Nanobody design against a bacterial four helix bundle protein

The binder covers a helical surface of a bacterial four helix bundle protein, where leucines, isoleucines, an alanine and a phenylalanine lie among asparagines and lysines. It is a nanobody (VHH), and it meets this surface with all three CDR loops and part of its framework. Structures and outcomes alike are computed rather than measured, so every statement about binding is a prediction drawn from a modelled interface.

Target sequence: MQNDKLKFKNEFKKRLYNFTLKLIKFIDKLSNDNVSRRMGDQLLRSGTSILGNYVEGQSSSSRKDFINFFNHSLKSTNESKLWIAILRDSKRAKDIDVGWFLKELDEILNIFASSILTLKGKKYFFIFYMSF

Starting design: QVQLVESGGGLVQPGGSLRLSCAASGRTVSPTEEYFMAWFRQAPGQGLEAVATINVNSGSTYYADSVKGRFTISRDNSKNTLYLQMNSLRAEDTAVYYCAALIVGDDIDIYWGQGTLVTVSS

Here is the predicted structure of the unmutated complex.
Amino acid sequence: MQNDKLKFKNEFKKRLYNFTLKLIKFIDKLSNDNVSRRMGDQLLRSGTSILGNYVEGQSSSSRKDFINFFNHSLKSTNESKLWIAILRDSKRAKDIDVGWFLKELDEILNIFASSILTLKGKKYFFIFYMSF
Amino acid sequence: QVQLVESGGGLVQPGGSLRLSCAASGRTVSPTEEYFMAWFRQAPGQGLEAVATINVNSGSTYYADSVKGRFTISRDNSKNTLYLQMNSLRAEDTAVYYCAALIVGDDIDIYWGQGTLVTVSS
Repeated sequence: MQNDKLKFKNEFKKRLYNFTLKLIKFIDKLSNDNVSRRMGDQLLRSGTSILGNYVEGQSSSSRKDFINFFNHSLKSTNESKLWIAILRDSKRAKDIDVGWFLKELDEILNIFASSILTLKGKKYFFIFYMSF
Repeated sequence: QVQLVESGGGLVQPGGSLRLSCAASGRTVSPTEEYFMAWFRQAPGQGLEAVATINVNSGSTYYADSVKGRFTISRDNSKNTLYLQMNSLRAEDTAVYYCAALIVGDDIDIYWGQGTLVTVSS
């Protein structure tokens, strides 16, 4: 149990780090037109915030703060999906490049959703158990 | 709010199959909200374990390593019902299974069912 959680944390952190590096390269390849650069800036902020909030959550000293950072990571993941989809639909990014990012963001989003539910559920079931 | 009612638990032999259902009712989820449903389980004396999650908007799924290839999460949007198809059941799958929903809008709203017992025993 404890070793499995540590292994997952390390592997998930590496996954977010790899995503972030790939995202930076993707943004670097966007057109130099004003719209592409402005949307790229928004995507850079939201995309790097996924990893940033995850890391801050890992060093949090309270359960409430820990959950709050995961909520921020989840919302940043959703925002990143939006910007990438808009870049695709405005024909500023190739479908082949976008596919990997959207699939990866969907998986990351599910992991954060499951983590938030787990954290909130453990509190709920502890209270329920103590009431018996 | 959202009410979740699980059904389909019971006694089953190892290697058998079982299908859990979770009927969701109440709140309408806005197109601007992100909607997740999940199955969790708790074995006697153990902590709560995430089993499978589905993003209702995209259809994307996530499974715990312990159930990959054996369990399938799905949803019937017309019936507002979540399913968990459990195949190749093992004794270690014995637990109370809970349906959960997470709705992300301006606030984050979380709902839990009361659980359904699955016992895998010879």

Residues are numbered sequentially along each chain, not by an antibody scheme. All mutations are in the binder, and each trial is made from the running best and compared with it.

Trial 1 puts tyrosine in place of Ser58 in CDR2 and leucine in place of Ile108 in CDR3. The serine only grazes target Asp106, while the isoleucine rests against target Asn71. The variant is predicted to bind much better and becomes the running best. Tyr58 brushes target Lys81, and Leu108 keeps the Asn71 contact. Binder Leu102 gains contact with target Ile116, while binder Glu34 loses its packing against target Asn78. CDR3 may be better seated, but this trial alone cannot apportion the credit.

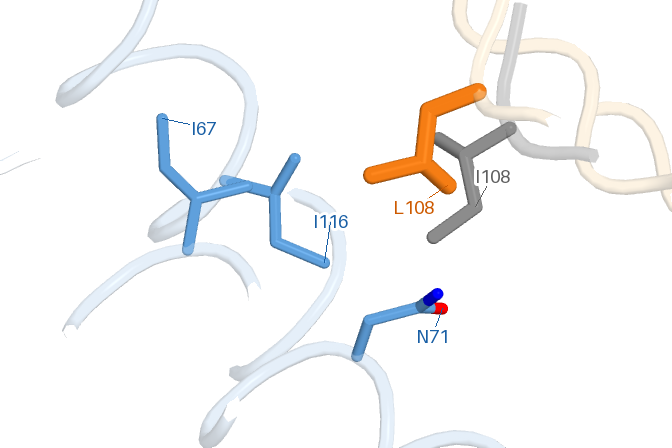
Leucine in place of Ile108, with the old side chain gray, the new one orange, and target Ile67, Asn71 and Ile116 blue. Only one of the repeated predictions is pictured each time, with dashes for its possible hydrogen bonds; the text counts only contacts that most of the models share.

Trial 2 puts leucine in place of Val104, a CDR3 residue lying against target Leu74. The result is expected to be a much weaker binder, so valine stays. The leucine reaches target Lys75 as well as Leu74, but binder Leu102 loses contact with target Ala113. The longer side chain may push the neighboring part of the loop out of position.

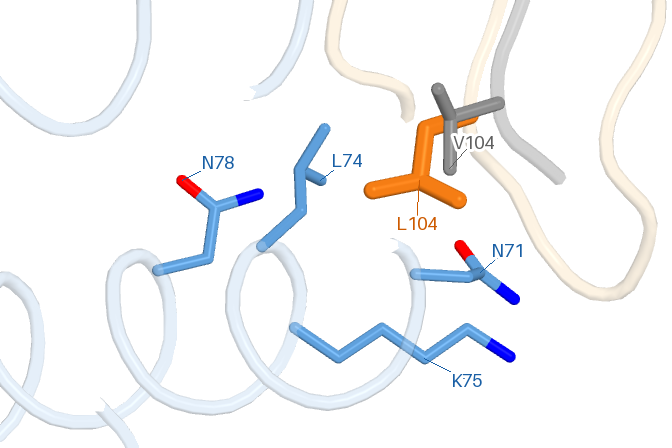
Leucine in place of Val104, near target Asn71, Leu74, Lys75 and Asn78.

Trial 3 combines phenylalanine in place of Glu34 in CDR1 with methionine in place of Asn55 in CDR2. The glutamate hydrogen bonds to target Asn78, and the asparagine lightly touches target Leu109 and Asn110. The pair is predicted to be strongly deleterious and is dropped. No reliable arrangement of the complex emerges, so contacts cannot show which mutation is responsible.

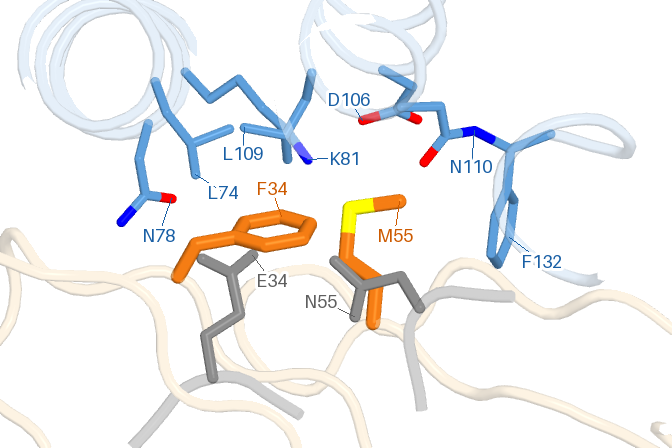
Phenylalanine in place of Glu34 and methionine in place of Asn55, with target Leu74, Asn78, Lys81, Leu109 and Asn110 among the residues shown.

Trial 4 puts histidine in place of Asn55, again at the edge of target Leu109 and Asn110. It is predicted to bind worse, and asparagine is kept. The histidine settles against Leu109 and forms a backbone hydrogen bond with Asn110. These added contacts do not explain the decline.

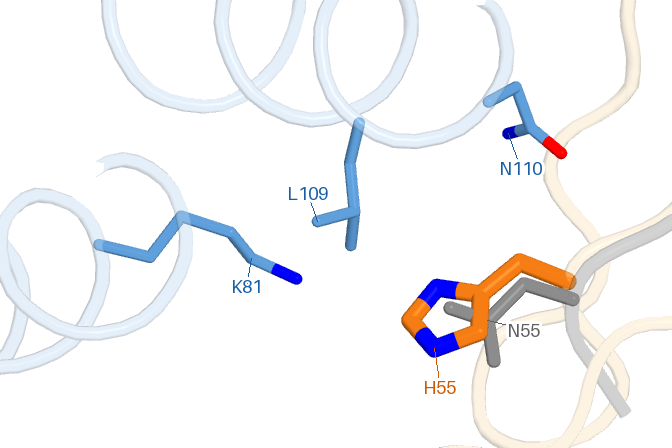
Histidine in place of Asn55, beside target Lys81, Leu109 and Asn110.

Trial 5 pairs tyrosine in place of Thr53 in CDR2 with histidine in place of Leu108. The old residues lie against target Asn110 and Asn71, respectively. This variant is expected to be a much weaker binder, and neither mutation is retained. Its position on the target is uncertain. Either ring could crowd the interface, but their effects cannot be separated.

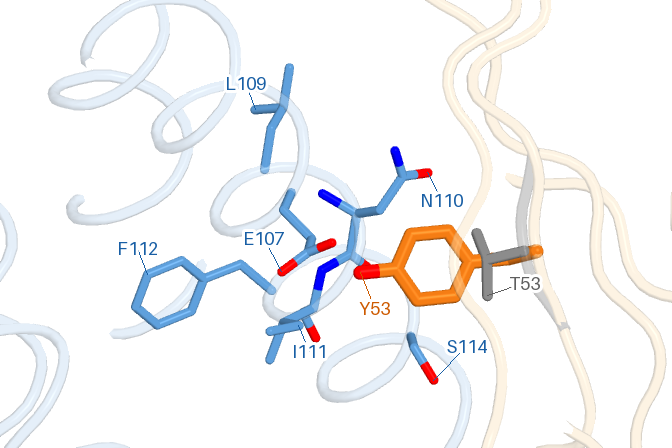
Tyrosine in place of Thr53, with the variant laid onto the earlier design's pose near target Glu107, Asn110, Ile111 and Ser114.

Trial 6 tests phenylalanine in place of Glu34 alone, removing the side chain that hydrogen bonds to target Asn78. It is predicted to bind much worse, and the running best stands. The complex again has no dependable model. This mutation is thus sufficient for a large predicted loss without Met55, perhaps because a rigid aromatic ring is too bulky here.

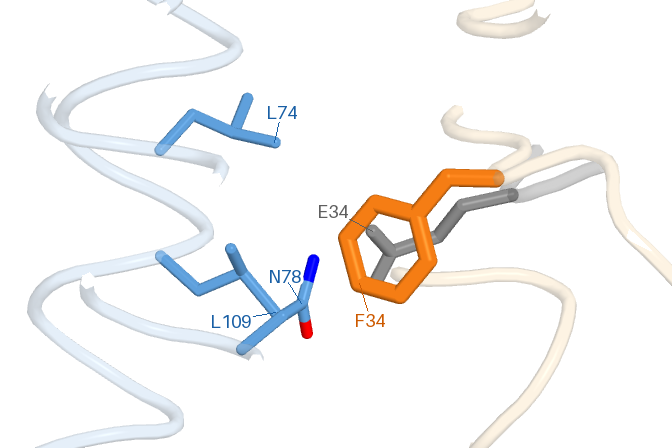
Phenylalanine in place of Glu34, with the variant laid onto the earlier design's pose beside target Leu74, Asn78 and Leu109.

Trial 7 puts valine in place of Ile110, a CDR3 residue in contact with target Leu117 and Lys120. The mutation is predicted to be beneficial and joins the running best. Valine keeps both partners with one carbon fewer. It may fit more easily, though the unchanged contacts do not establish a reason.

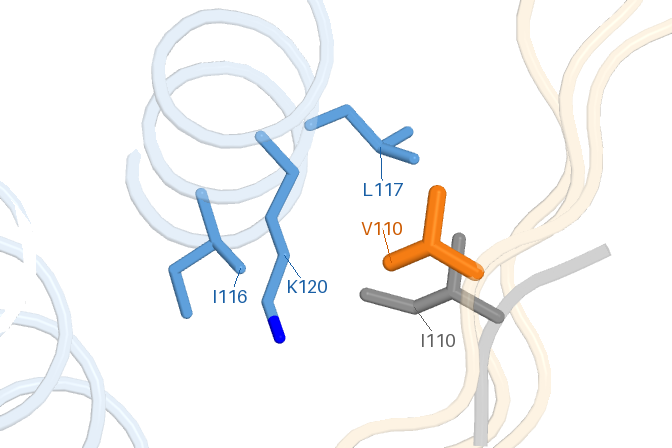
Valine in place of Ile110, next to target Ile116, Leu117 and Lys120.

Trial 8 puts threonine in place of Leu108, which now sits against both Asn71 and Ile116 of the target. The variant is predicted to bind much worse and is set aside. Thr108 hydrogen bonds to Asn71 and makes a backbone hydrogen bond with target Lys120, but the leucine's packing is gone. Polar groups must shed water to pair up, so the new bonds probably do not repay the lost nonpolar contact.

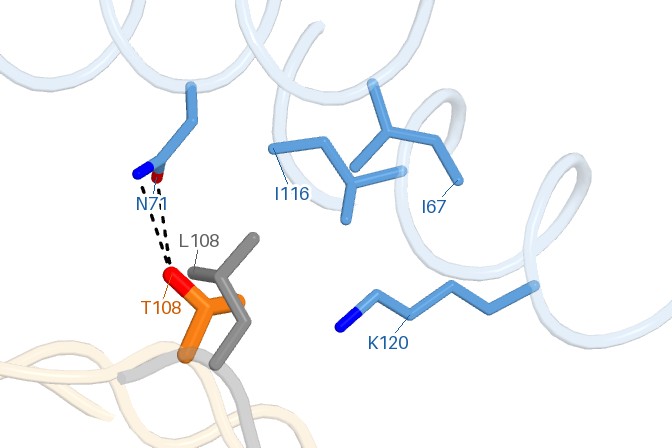
Threonine in place of Leu108, among target Ile67, Asn71, Ile116 and Lys120.

Trial 9 puts isoleucine in place of Leu108, restoring the starting residue where leucine touches target Asn71 and Ile116. This is predicted to be strongly deleterious, so leucine remains. Isoleucine holds Asn71 but misses Ile116, while binder Trp112 picks up target Tyr124. Like threonine, isoleucine branches next to the backbone, a shape that seems to suit this site poorly. The reversal suggests that Leu108 contributes to the gain in trial 1.

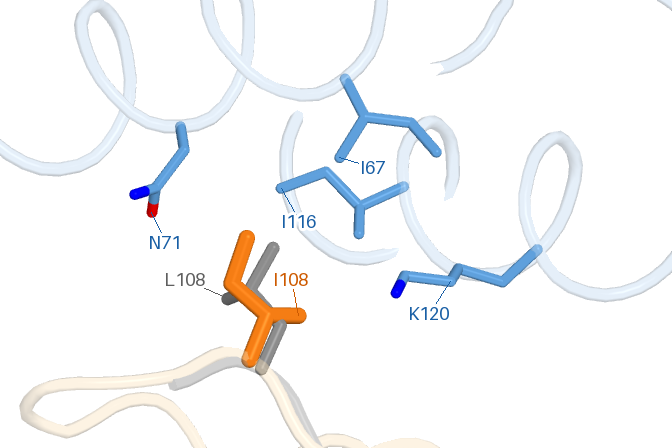
Isoleucine in place of Leu108, with target Ile67, Asn71, Ile116 and Lys120.

Trial 10 puts asparagine in place of Phe36, whose ring extends from CDR1 over target Leu74, Leu109, Asn110 and Ala113. The result is expected to be a much weaker binder and is discarded. It cannot be placed on the target with confidence. A small polar amide is probably a poor cover for this largely hydrophobic patch.

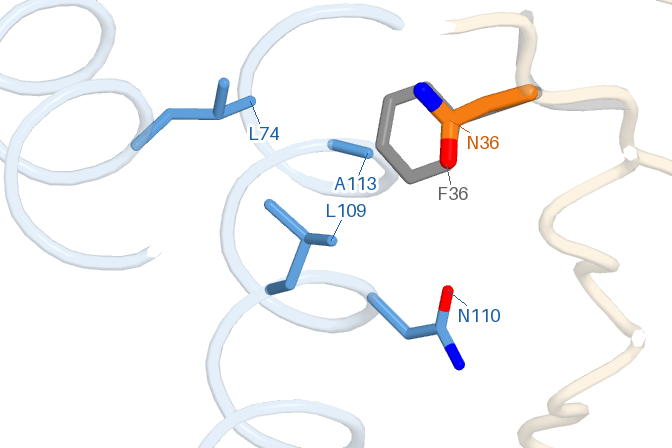
Asparagine in place of Phe36, near target Leu74, Leu109, Asn110 and Ala113.

Trial 11 puts asparagine in place of Leu108, the neighbor of target Asn71 and Ile116. It is predicted to bind worse, leaving the running best unchanged. Like threonine, Asn108 hydrogen bonds to Asn71 and forms a backbone hydrogen bond with target Lys120. Binder Asp106 gains a salt bridge to target Lys75, binder Trp112 trades target Leu117 for Tyr124, and binder Thr53 and Asn55 lose contacts with target Asn110. Asparagine branches at the same point as leucine, which may be why it costs less than threonine or isoleucine.

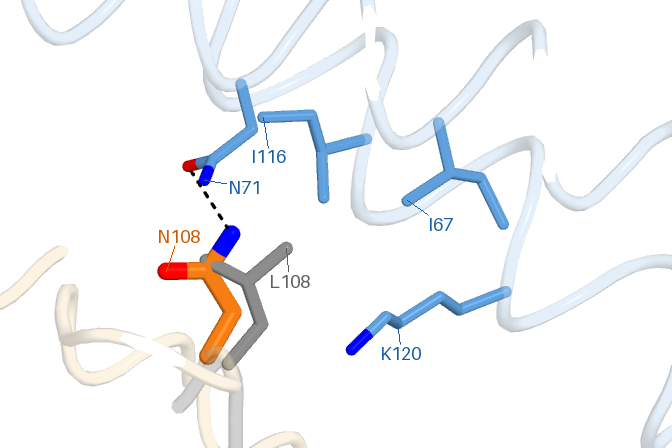
Asparagine in place of Leu108, beside target Ile67, Asn71, Ile116 and Lys120.

Trial 12 puts leucine in place of Glu34, the hydrogen bond partner of target Asn78. This variant is expected to be a stronger binder and becomes the running best. Leu34 lies against Asn78, while binder Tyr58 takes over the hydrogen bond and settles onto target Lys81 and Leu109. Binder Phe36 loses target Asn110, and binder Trp112 loses target Leu117. Leucine, smaller and more flexible than phenylalanine, may supply packing while leaving room for the tyrosine.

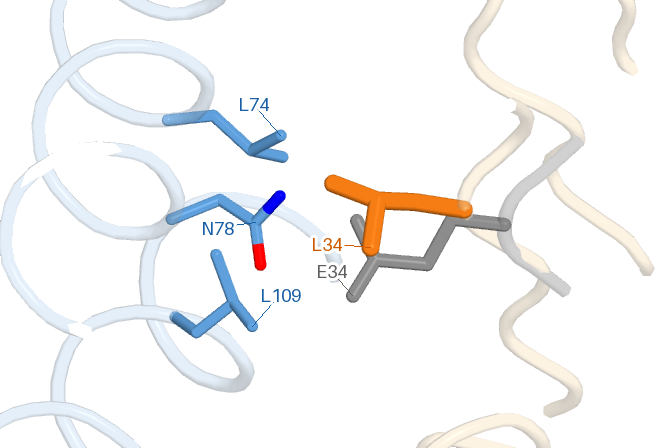
Leucine in place of Glu34, with target Leu74, Asn78 and Leu109.

Trial 13 puts valine in place of Ile54, a CDR2 residue that only skims target Asn110. The mutation is predicted to be strongly deleterious and is not kept. Val54 instead grazes target Ser131, outside the usual site, which suggests that the binder has shifted. The isoleucine may support the shape of CDR2, since its slight target contact cannot account for so large an effect.

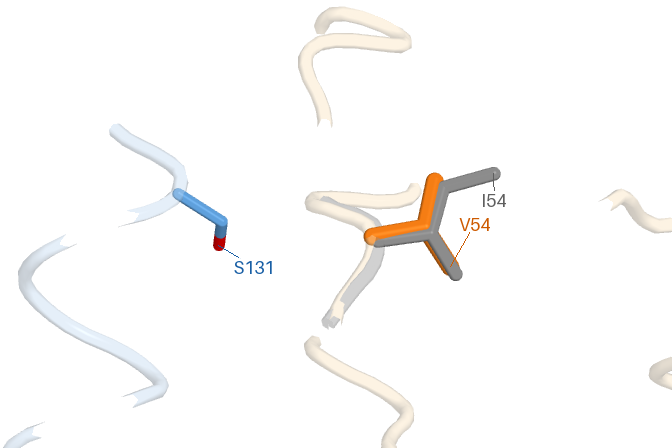
Valine in place of Ile54, with the old binder laid onto the new pose near target Ser131.

Trial 14 puts asparagine in place of Leu34, which rests on target Asn78. It is predicted to bind worse, so leucine stays. Asn34 hydrogen bonds to Asn78, and binder Tyr58 loses its own bond to that residue. As with glutamate, a polar side chain here seems to compete with the tyrosine for one partner.

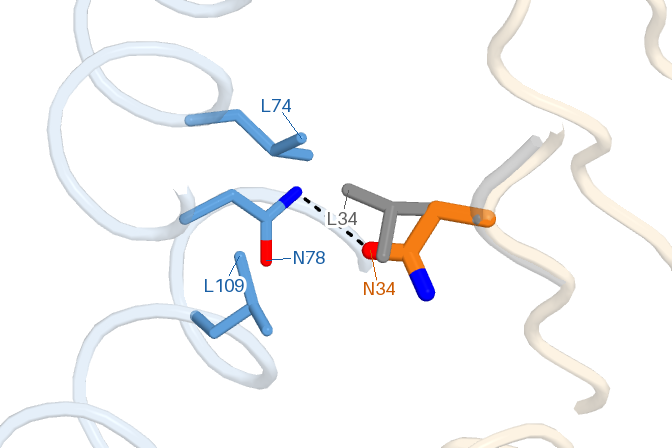
Asparagine in place of Leu34, next to target Leu74, Asn78 and Leu109.

Trial 15 puts leucine in place of Phe36, which now covers target Leu74, Leu109 and Ala113. The variant is expected to be a much weaker binder and is dropped. Leu36 touches target Asn110 and Ala113, leaving Leu74 and Leu109 to binder Leu34, and binder Leu108 gains contact with target Ile116. In CDR2, Tyr58 leaves target Leu109, and Asn55 and Ser60 lose their backbone hydrogen bonds with target Asn110. Hydrophobicity alone appears insufficient, and the broad ring may also help position CDR2.

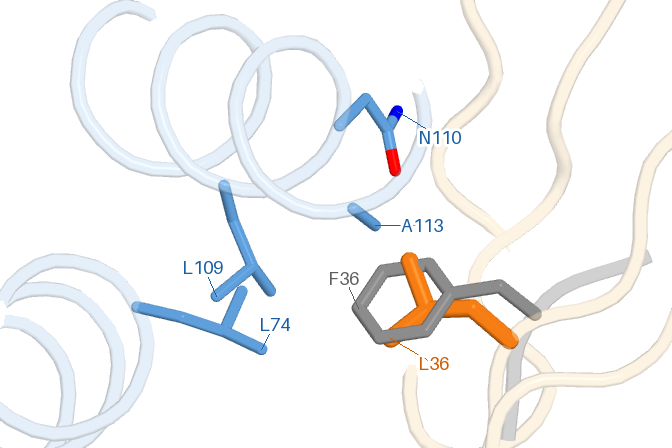
Leucine in place of Phe36, among target Leu74, Leu109, Asn110 and Ala113.

The best design overall comes from trial 12. It carries leucine in place of Glu34, tyrosine in place of Ser58, leucine in place of Ile108 and valine in place of Ile110. It is predicted to bind much better than the starting design, and its interface is modelled with confidence.

Final design: QVQLVESGGGLVQPGGSLRLSCAASGRTVSPTELYFMAWFRQAPGQGLEAVATINVNYGSTYYADSVKGRFTISRDNSKNTLYLQMNSLRAEDTAVYYCAALIVGDDLDVYWGQGTLVTVSS

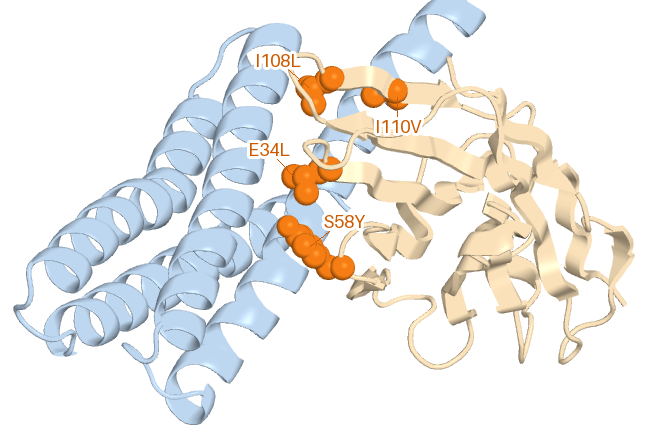
The whole final complex, with the target pale blue, the binder pale orange and the side chains that differ from the start as orange spheres.

Against this target, the predictions favor closely fitted nonpolar side chains. Binder position 36 is best served by phenylalanine over target Leu74, Leu109 and Ala113. Leucine is preferred at binder positions 34 and 108, even though they face the polar target residues Asn78 and Asn71. Compact valines suit binder position 104, against target Leu74 and Lys75, and position 110, against target Leu117 and Lys120.

In CDR2, the predictions favor keeping Ile54 and Asn55 within a loop whose Thr53, Asn55, Ser60 and Tyr62 gather around target Asn110. Binder Tyr58 supplies a hydrogen bond to target Asn78, although its contribution is never isolated. Binder Phe40, Ala100 and Leu102 cover target Leu117, and binder Leu48 and Tyr98 meet target Phe125, but these positions remain untested.

The predictions argue against phenylalanine or polar residues at binder position 34, smaller residues at 36 and 54, a longer one at 104, and polar or beta-branched residues at 108. At both 34 and 108, they favor leucine's packing over a direct hydrogen bond to the target.